Fitting a minibinder to an archaeal heme NO-binding domain protein

How can one small protein satisfy both a strand edge and a greasy helical surface? This site, on a heme NO-binding domain-containing protein from a Euryarchaeota archaeon, presents backbone groups that need hydrogen-bond partners beside aromatic and aliphatic side chains fringed with charges. All structures and outcomes here are computed predictions, and real binding may differ.

The target sequence: MESVRRDSVDEGFTLNSLANRQFMQYTEWDRLEAKIGFMTVRHRFFRAMLAKLSDEEIAAIGREQGPSEAREYILLRWTTVTLDHFISFVENYARFATQFQLEHHETGEHVLILVHPLGEKWSIYLEAFMTAALDSLFGIRPRVQRTDESLALTFAGPVS

The starting binder, 76 residues long: DDDDDEELGEKILALLSEQQQKMVAIMVLVVANNPSIPALENTMTMSNGDELRVRAAKNEDGEVQLELRVFDADDQ

Modelled complex:
């Protein structure tokens, strides 16, 4: 509800905005005092936007976001921070974000495999996010294998 | 229709400095990857002096949608 005023403005323009946006895209872009555009960031454009950031800039964002996002979500959902809750957080996150698919295997060590179609920059982000979260929350430093479209994290930990 | 949307978005982003383009990329990255942040908004001045209001939010399919509103700086 934080955006109630923006919602009423957006509501008033939703249908008209779609029609006007298409018209404005081709005929009136340079001459209008206000232009409204919508775009869905699909995989190709998402990759192009990530390319504007250096590997280190992306990693820094992941390192900053991982611990706080994981801790906030886990505490809100389950009250306590445990490794099992973290794995559940990653599973829930994969389902909601639709930006990767998660496989979790446990044959003595935990293996988390994140698979996605979004290129190396996204893998770098996920690595920084996950490793920072595991370190901050549990002092765990996983072994990492990364490709352009996957990330595998291997680490030891208690199983509940 | 999707091609038209991306072309407009690309034209607007091209009027931003490299640092401003990075800010939009950061907004998209954060919204895409953080369920607790459903939307972000920012305001920036384009190279031609116009004001851009950018909103990044997830749609029902879980994809990030950018809403770009450009306002003429010379509204008197």
């Amino acid at each position: 509800m934080e955006s109630v005023r923006r919602d009423s403005v957006d509501e008033g323009f939703t249908l008209n905005s779609l029609a006007n946006r298409q018209f404005m895209q081709y005929t009136e872009w340079d001459r209008l005092e206000a232009k409204i555009g919508f775009m869905t960031v699909r995989h190709r454009f998402f990759r192009a936007m990530l390319a504007k950031l250096s590997d280190e800039e992306i990693a820094a964002i992941g390192r900053e976001q991982g611990p706080s996002e994981a801790r906030e979500y886990i505490l809100l959902r389950w009250t306590t921070v445990t490794l099992d809750h973290f794995i559940s957080f990653v599973e829930n996150y994969a389902r909601f974000a639709t930006q990767f698919q998660l496989e979790h295997h446990e044959t003595g060590e935990h293996v988390l495999i994140l698979v996605h179609p979004l290129g190396e920059k996204w893998s770098i982000y996920l690595e920084a996010f996950m490793t920072a979260a595991l370190d901050s929350l549990f002092g765990i430093r996983p072994r990492v294998q990364r490709t352009d479209e996957s990330l595998a994290l291997t680490f030891a930990g208690p199983v509940s | 229709d999707d091609d038209d949307d991306e072309e407009l978005g690309e034209k607007i982003l091209a009027l931003l400095s490299e640092q401003q383009q990075k800010m939009v990329a950061i907004m998209v990255l954060v919204v895409a990857n953080n369920p607790s942040i459903p939307a972000l908004e920012n305001t920036m001045t384009m190279s031609n002096g116009d004001e851009l209001r950018v909103r990044a939010a997830k749609n029902e399919d879980g994809e990030v949608q950018l809403e770009l509103r450009v306002f003429d700086a010379d509204d008197q």

The binder pairs its third strand with the target's Lys35 to Val41 and lays two helices against the neighboring surface. Each candidate is made from the best design so far, called the reference, and compared with it. Residues belong to the binder unless marked as the target's.

What's the binding verdict on asparagine in place of Asp72, a loop residue that grazes the target's Glu33?

Prediction: Indifferent, with no real change, so the reference stays. Asn72 is just as marginal a contact, which suggests that charge matters little here.

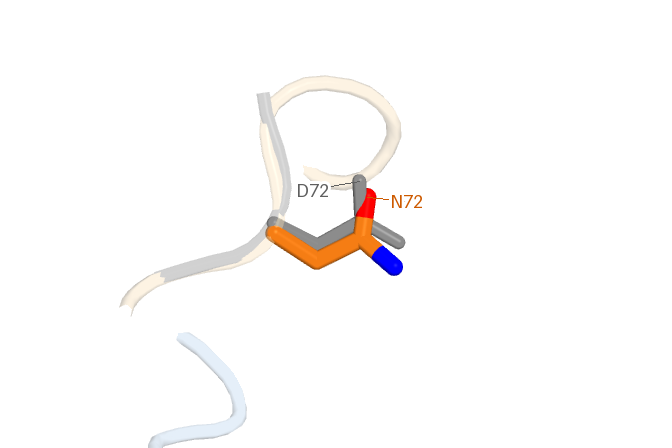
Asparagine (orange) in place of Asp72 (gray), with no target residue, blue in other close-ups, near enough to draw. Each close-up shows one of several predicted models, with close polar atoms joined by dashes; the text goes by what most predictions agree on, which may be fewer bonds.

Loop residue Pro35 rests on the target's Tyr93, Arg53 in the second strand has no lasting contact, and Leu68 in the third pairs backbones with the target's Gly37. If serine, isoleucine and phenylalanine took their respective places, would the complex be more or less stable?

Prediction: More stable, and this becomes the reference. The pose shifts, Ser35 hydrogen-bonds to the target's Glu69, and Phe68 adds packing against the target's Gly37 to its backbone bond. Either gain could help, but no swap is tested alone.

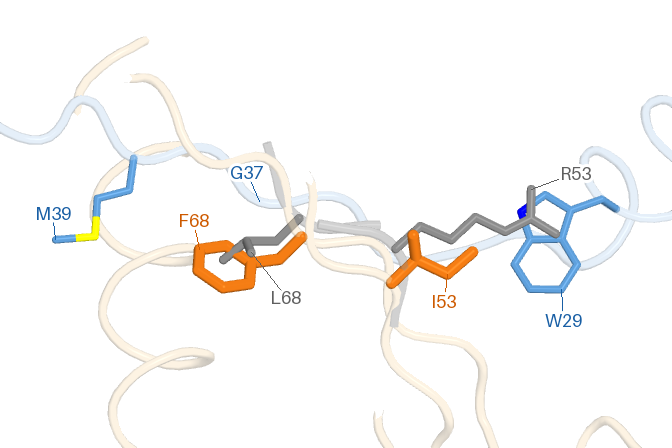
Phenylalanine in place of Leu68 and isoleucine in place of Arg53, with the target's Trp29, Gly37 and Met39.

Leu29, in the second helix, nestles among the target's Leu50, Ile61, Trp122 and Tyr125. How does predicted affinity change with phenylalanine in its place?

Prediction: It falls sharply, and the swap is dropped. The binder can no longer be placed reliably, so its new contacts are unknown. The rigid ring is probably too bulky for this pocket.

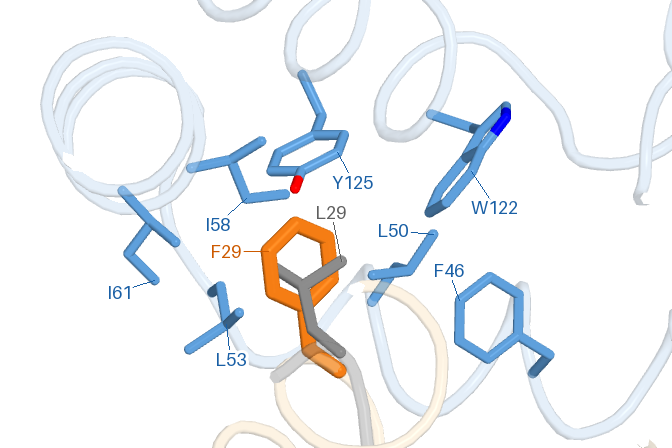
Phenylalanine in place of Leu29, with target residues including Leu50, Ile61, Trp122 and Tyr125.

Lys22 in the second helix touches the target's Leu53 and forms a salt bridge with its Glu57. Loop residue Asn34 meets the target's Glu69, and strand residue Val70 pairs with its Lys35. Do glutamate in place of Lys22, arginine in place of Asn34 and tyrosine in place of Val70 make a weaker binder?

Prediction: Yes, far weaker, and the reference stands. No trustworthy arrangement of the complex emerges. Repulsion between Glu22 and the target's Glu57 is plausible, though the other swaps may share the blame.

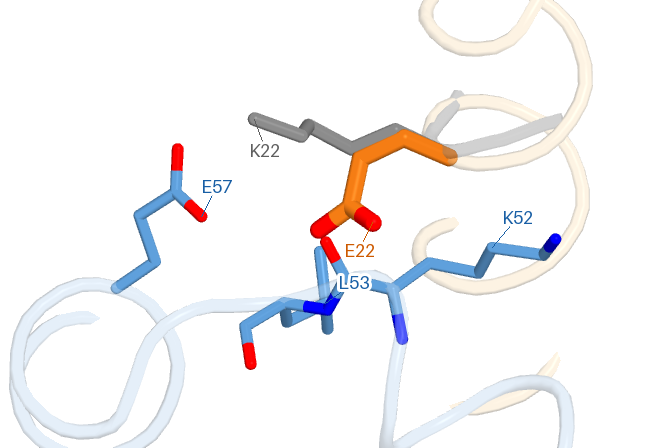
Glutamate in place of Lys22, overlaid on the reference pose beside the target's Lys52, Leu53 and Glu57.

Val64, in the third strand, meets the target's Val41 through both backbone bonding and packing. What's the verdict on leucine in its place?

Prediction: Favorable, with stronger binding, and Leu64 is carried forward. It keeps both interactions and also reaches the target's Phe46, while the pose shifts and Val28 loses the target's Val41 and Met49. The longer side chain seems to fill hydrophobic space that valine cannot.

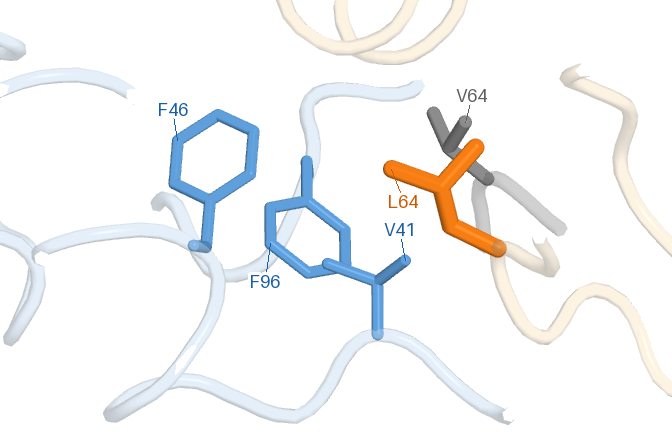
Leucine in place of Val64, with the target's Val41, Phe46 and Phe96.

Asn34 now hydrogen-bonds to the target's Gln65, leans on its Glu69 and makes a backbone hydrogen bond to its Tyr93. With alanine in place of Asn34, would the complex be more or less stable?

Prediction: More stable, giving a new reference. Ala34 only brushes those partners, so the contacts do not explain the gain. Perhaps asparagine's bonds fail to repay the cost of shedding water.

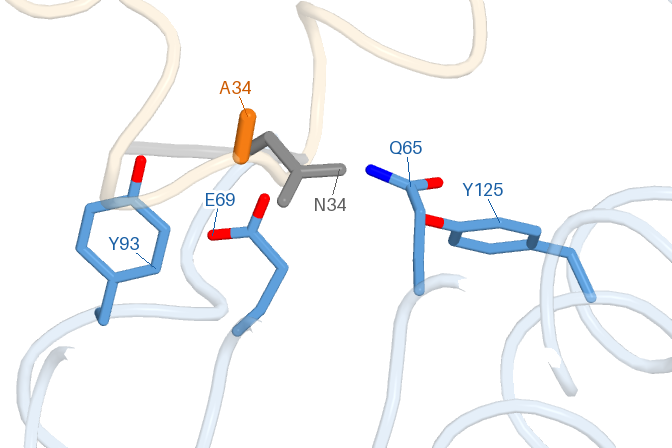
Alanine in place of Asn34, with the target's Gln65, Glu69, Tyr93 and Tyr125.

Asp2 in the first helix has no settled partner, Val24 in the second sits against the target's Met49, and strand residue Glu63 skims the target's Thr40. What happens to affinity with threonine in place of Asp2, alanine in place of Val24 and lysine in place of Glu63?

Prediction: It falls steeply, and the candidate is discarded. Thr2 grazes the target's Arg42, Lys63 finds no steady partner, and Ala24 hardly reaches the target's Met49, although Val28 regains it. Lost packing or lost negative charge near that arginine could be responsible.

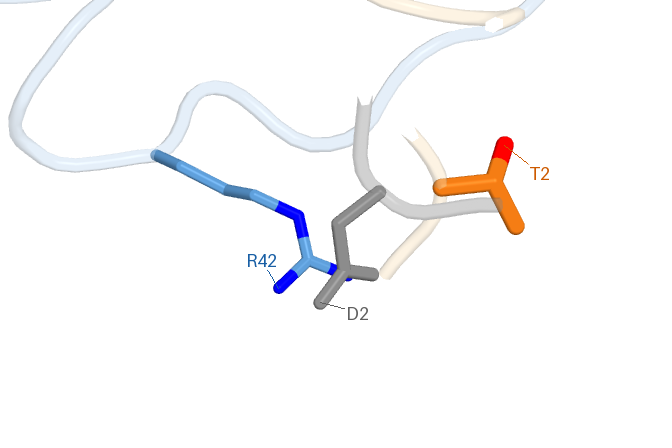
Threonine in place of Asp2, with the target's Arg42.

Might methionine in place of Glu67, which lies against the target's Phe38 from the third strand, make a weaker binder?

Prediction: Yes, weaker, so glutamate stays. Met67 touches the same ring, and a shifted pose brings Glu10 onto the target's Phe45 and Phe71 onto its Leu32. These added contacts leave the loss unexplained.

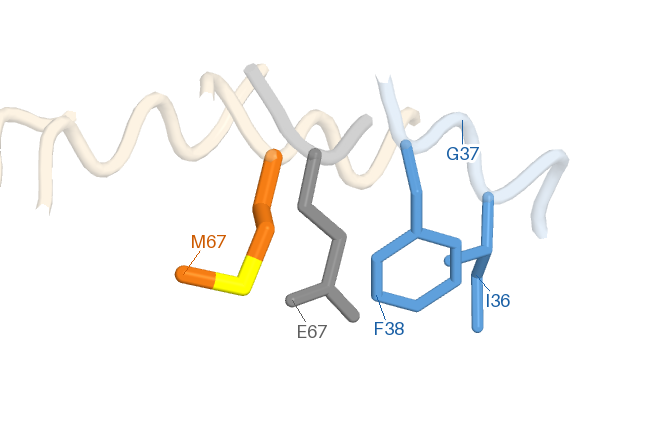
Methionine in place of Glu67, with the target's Ile36, Gly37 and Phe38.

What's the binding verdict on valine back in place of Leu64, which contacts the target's Val41 and Phe46?

Prediction: Unfavorable, with much weaker binding, and leucine remains. Val64 keeps the backbone bond and packing with the target's Val41 but misses its Phe46. Ser36 also loses the target's Glu69, and Leu66 its Phe45, suggesting that leucine's reach helps seat the wider interface.

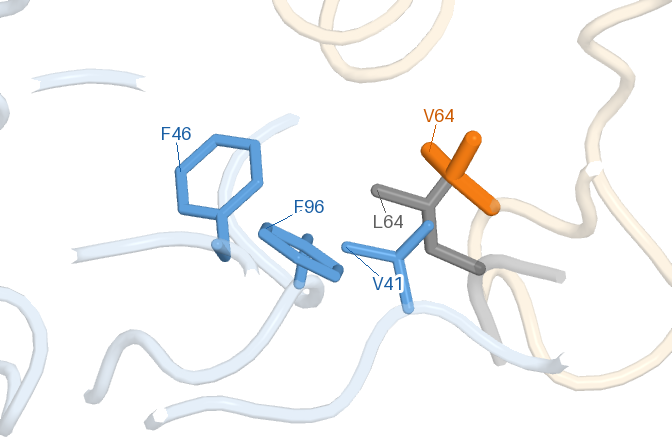
Valine in place of Leu64, with the target's Val41, Phe46 and Phe96.

Asp5, in the first helix, now touches the target's Met39. Would valine in its place leave the complex more or less stable?

Prediction: Less stable, and the reference is unchanged. Val5 touches the same methionine, so the contacts offer no reason. Valine's poor fit to helical backbones is one possibility.

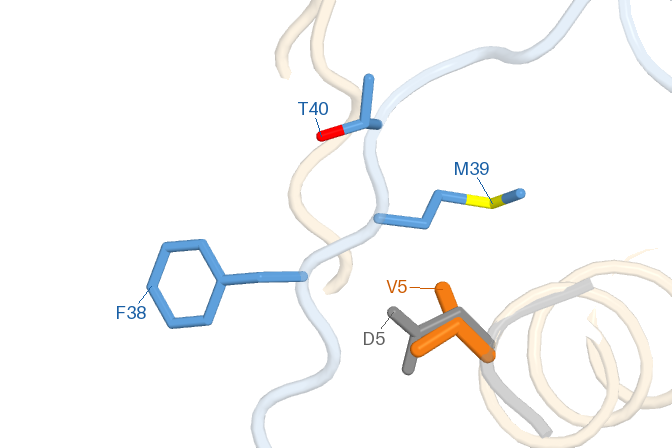
Valine in place of Asp5, with the target's Phe38, Met39 and Thr40.

Val30 in the second helix touches the target's Gln65 and makes a backbone hydrogen bond to it. Phe68 pairs with the target's Gly37 and rests on its Met39, while loop residue Ala73 has no regular contact. How does affinity respond to tyrosine in place of Val30, asparagine in place of Phe68 and isoleucine in place of Ala73?

Prediction: It falls a long way, and none is kept. Tyr30 meets the target's Ile61, Glu64 and Gln65, hydrogen-bonding to the glutamate, and Ile73 stays unengaged. Asn68 retains the pairing but loses the methionine. That loss, or crowding by tyrosine, may outweigh the gains.

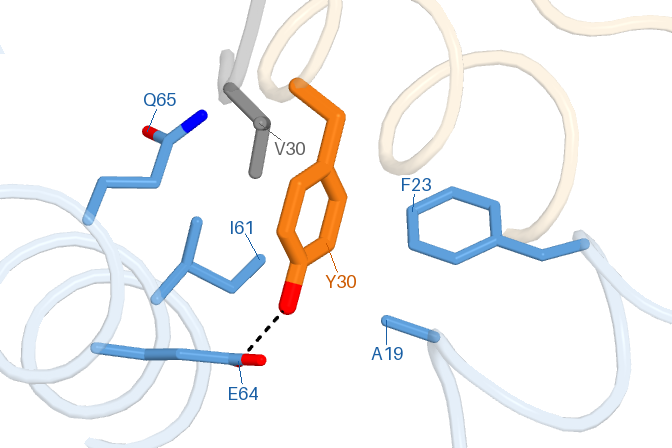
Tyrosine in place of Val30, with the target's Ala19, Phe23, Ile61, Glu64 and Gln65.

Lys58 in the second strand lacks a steady partner, while in the third Phe68 meets the target's Gly37 and Met39, and Phe71 its Ala34. Is binding weaker with arginine in place of Lys58, tryptophan in place of Phe68 and methionine in place of Phe71?

Prediction: Not weaker, just about equivalent, so the reference holds. Arg58 reaches the target's Phe96, and Trp68 spreads along the target's Ile36 to Met39 and hydrogen-bonds to its Ala34 backbone. Met71 disengages, and Leu66 loses packing against the target's Met39 and Val41. Gains and losses may cancel.

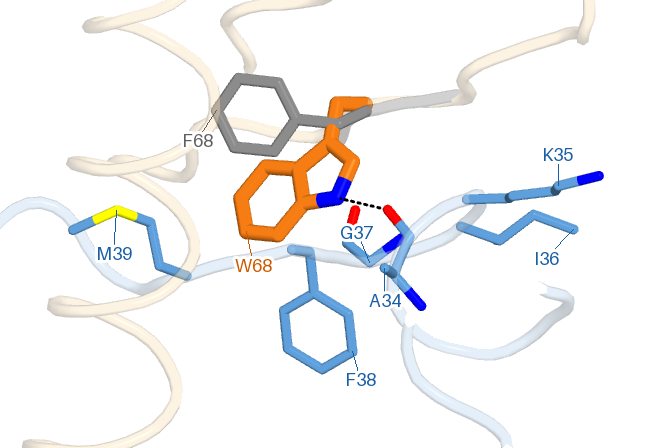
Tryptophan in place of Phe68, with the target's Ala34 through Met39.

What's the verdict on tyrosine in place of Leu64, the strand residue lying against the target's Val41 and Phe46?

Prediction: Unfavorable, with far weaker binding, and the swap is set aside. Tyr64 keeps the target's Val41 but trades its Phe46 for its Phe96, and Ala32 loses the target's Phe46 too. Valine appears too short to reach that ring, and tyrosine too large to settle against it.

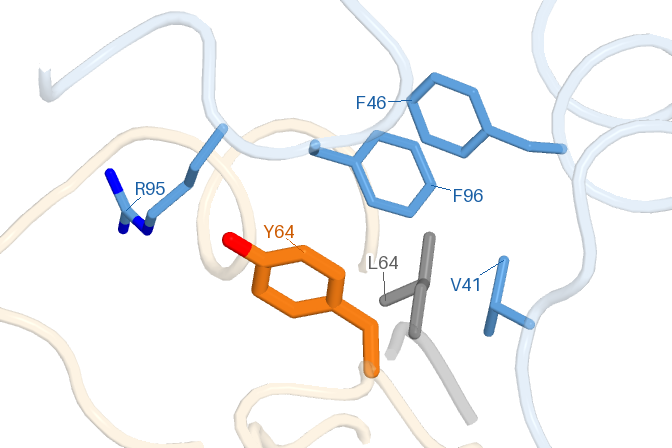
Tyrosine in place of Leu64, with the target's Val41, Phe46, Arg95 and Phe96.

Ala34 lightly touches the target's Gln65, Glu69 and Tyr93, and Phe68 meets its Gly37 and Met39. With asparagine back in place of Ala34 and leucine in place of Phe68, would the complex be more or less stable?

Prediction: Less stable, so neither reversal is kept. Asn34 regains its hydrogen bond to the target's Gln65 as Val30 loses its own, and Leu68 keeps only the backbone pairing. The loss fits the earlier preference for alanine, though leucine may contribute.

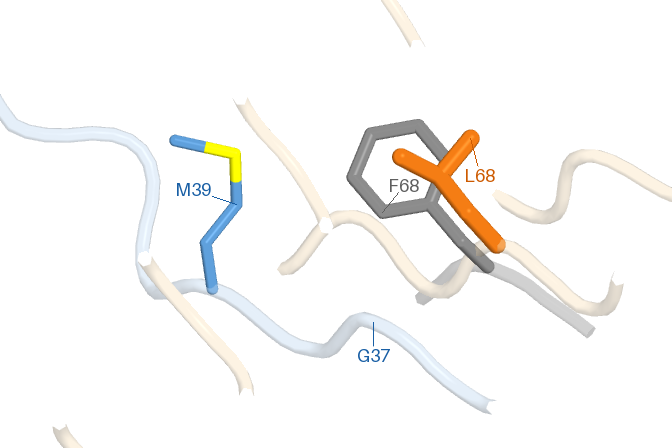
Leucine in place of Phe68, with the target's Gly37 and Met39.

Val24 rests on the target's Met49, Ala34 makes only glancing contacts, and Leu64 touches the target's Val41 and Phe46. How does affinity change with isoleucine in place of Val24, threonine in place of Ala34 and valine in place of Leu64?

Prediction: It drops greatly, and the reference stays. In a shifted pose, Ile24 keeps the methionine, Thr34 makes a backbone hydrogen bond to the target's Tyr93, and Val64 again misses its Phe46. Valine alone causes a large predicted loss, so it could account for this one.

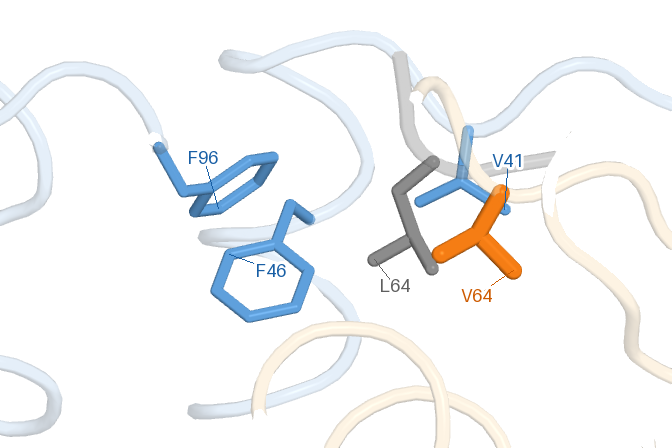
Valine in place of Leu64, beside the target's Val41, Phe46 and Phe96.

Gly9 in the first helix scarcely reaches the target's Met39 and Phe45, and Val28 in the second touches its Phe46. Would alanine in place of Gly9 and leucine in place of Val28 make a weaker binder?

Prediction: Not weaker but stronger, and both are adopted. Ala9 presses on the target's Phe45, and Leu28 spans its Phe46 and Met49. The pose shifts, costing some packing against the target's Met39 and Val41. Better hydrophobic filling and steadier helices are plausible reasons, though the swaps' shares cannot be separated.

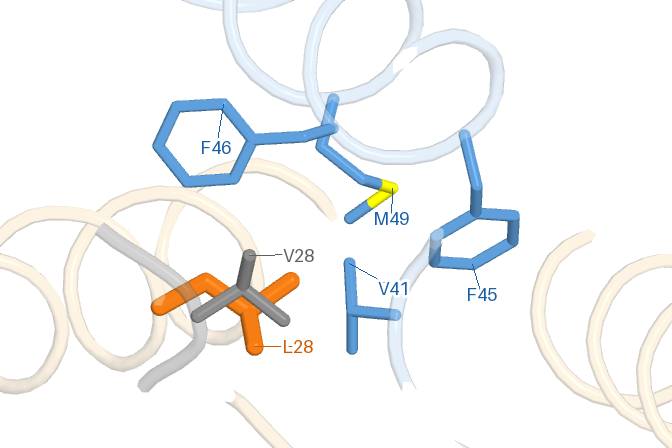
Leucine in place of Val28, with the target's Val41, Phe45, Phe46 and Met49.

This last candidate is the best overall, with a confidently modelled interface and far better predicted binding than the start. It carries Ala9, Leu28, Ala34, Ser35, Ile53, Leu64 and Phe68.

Its sequence: DDDDDEELAEKILALLSEQQQKMVAIMLLVVANASSIPALENTMTMSNGDELIVRAAKNEDGELQLEFRVFDADDQ

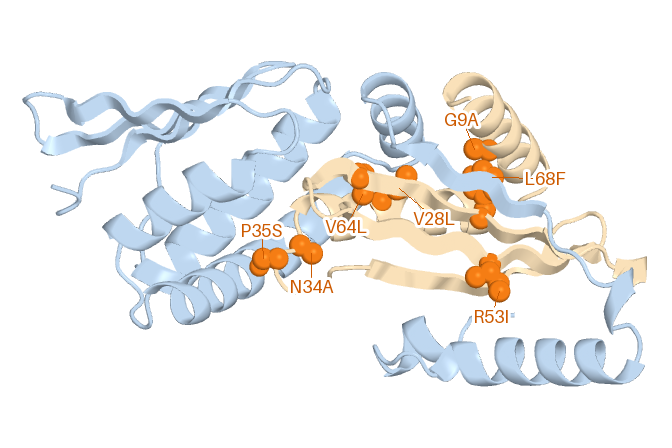
The whole final complex, with the target pale blue, the binder pale orange and side chains that differ from the start as orange spheres.

What does this target want from a binder? The predictions favor a strand whose positions 64, 66, 68 and 70 pair with the target's backbone, beside helices that cover its Phe45, Phe46 and Met49 with nonpolar side chains. Size matters: leucine beats valine and tyrosine at 64, and phenylalanine at 29. Alanine is preferred to asparagine at 34. Ala9 with Leu28, and Phe68 with a Ser35 that bonds to the target's Glu69, are supported only as parts of combinations.

The predictions disfavor valine in place of Asp5 and methionine in place of Glu67, so extra greasiness is no general remedy. More tentatively, since these swaps come in groups, they argue against reversing the charge of Lys22, shrinking Val24 or putting a small polar residue at 68.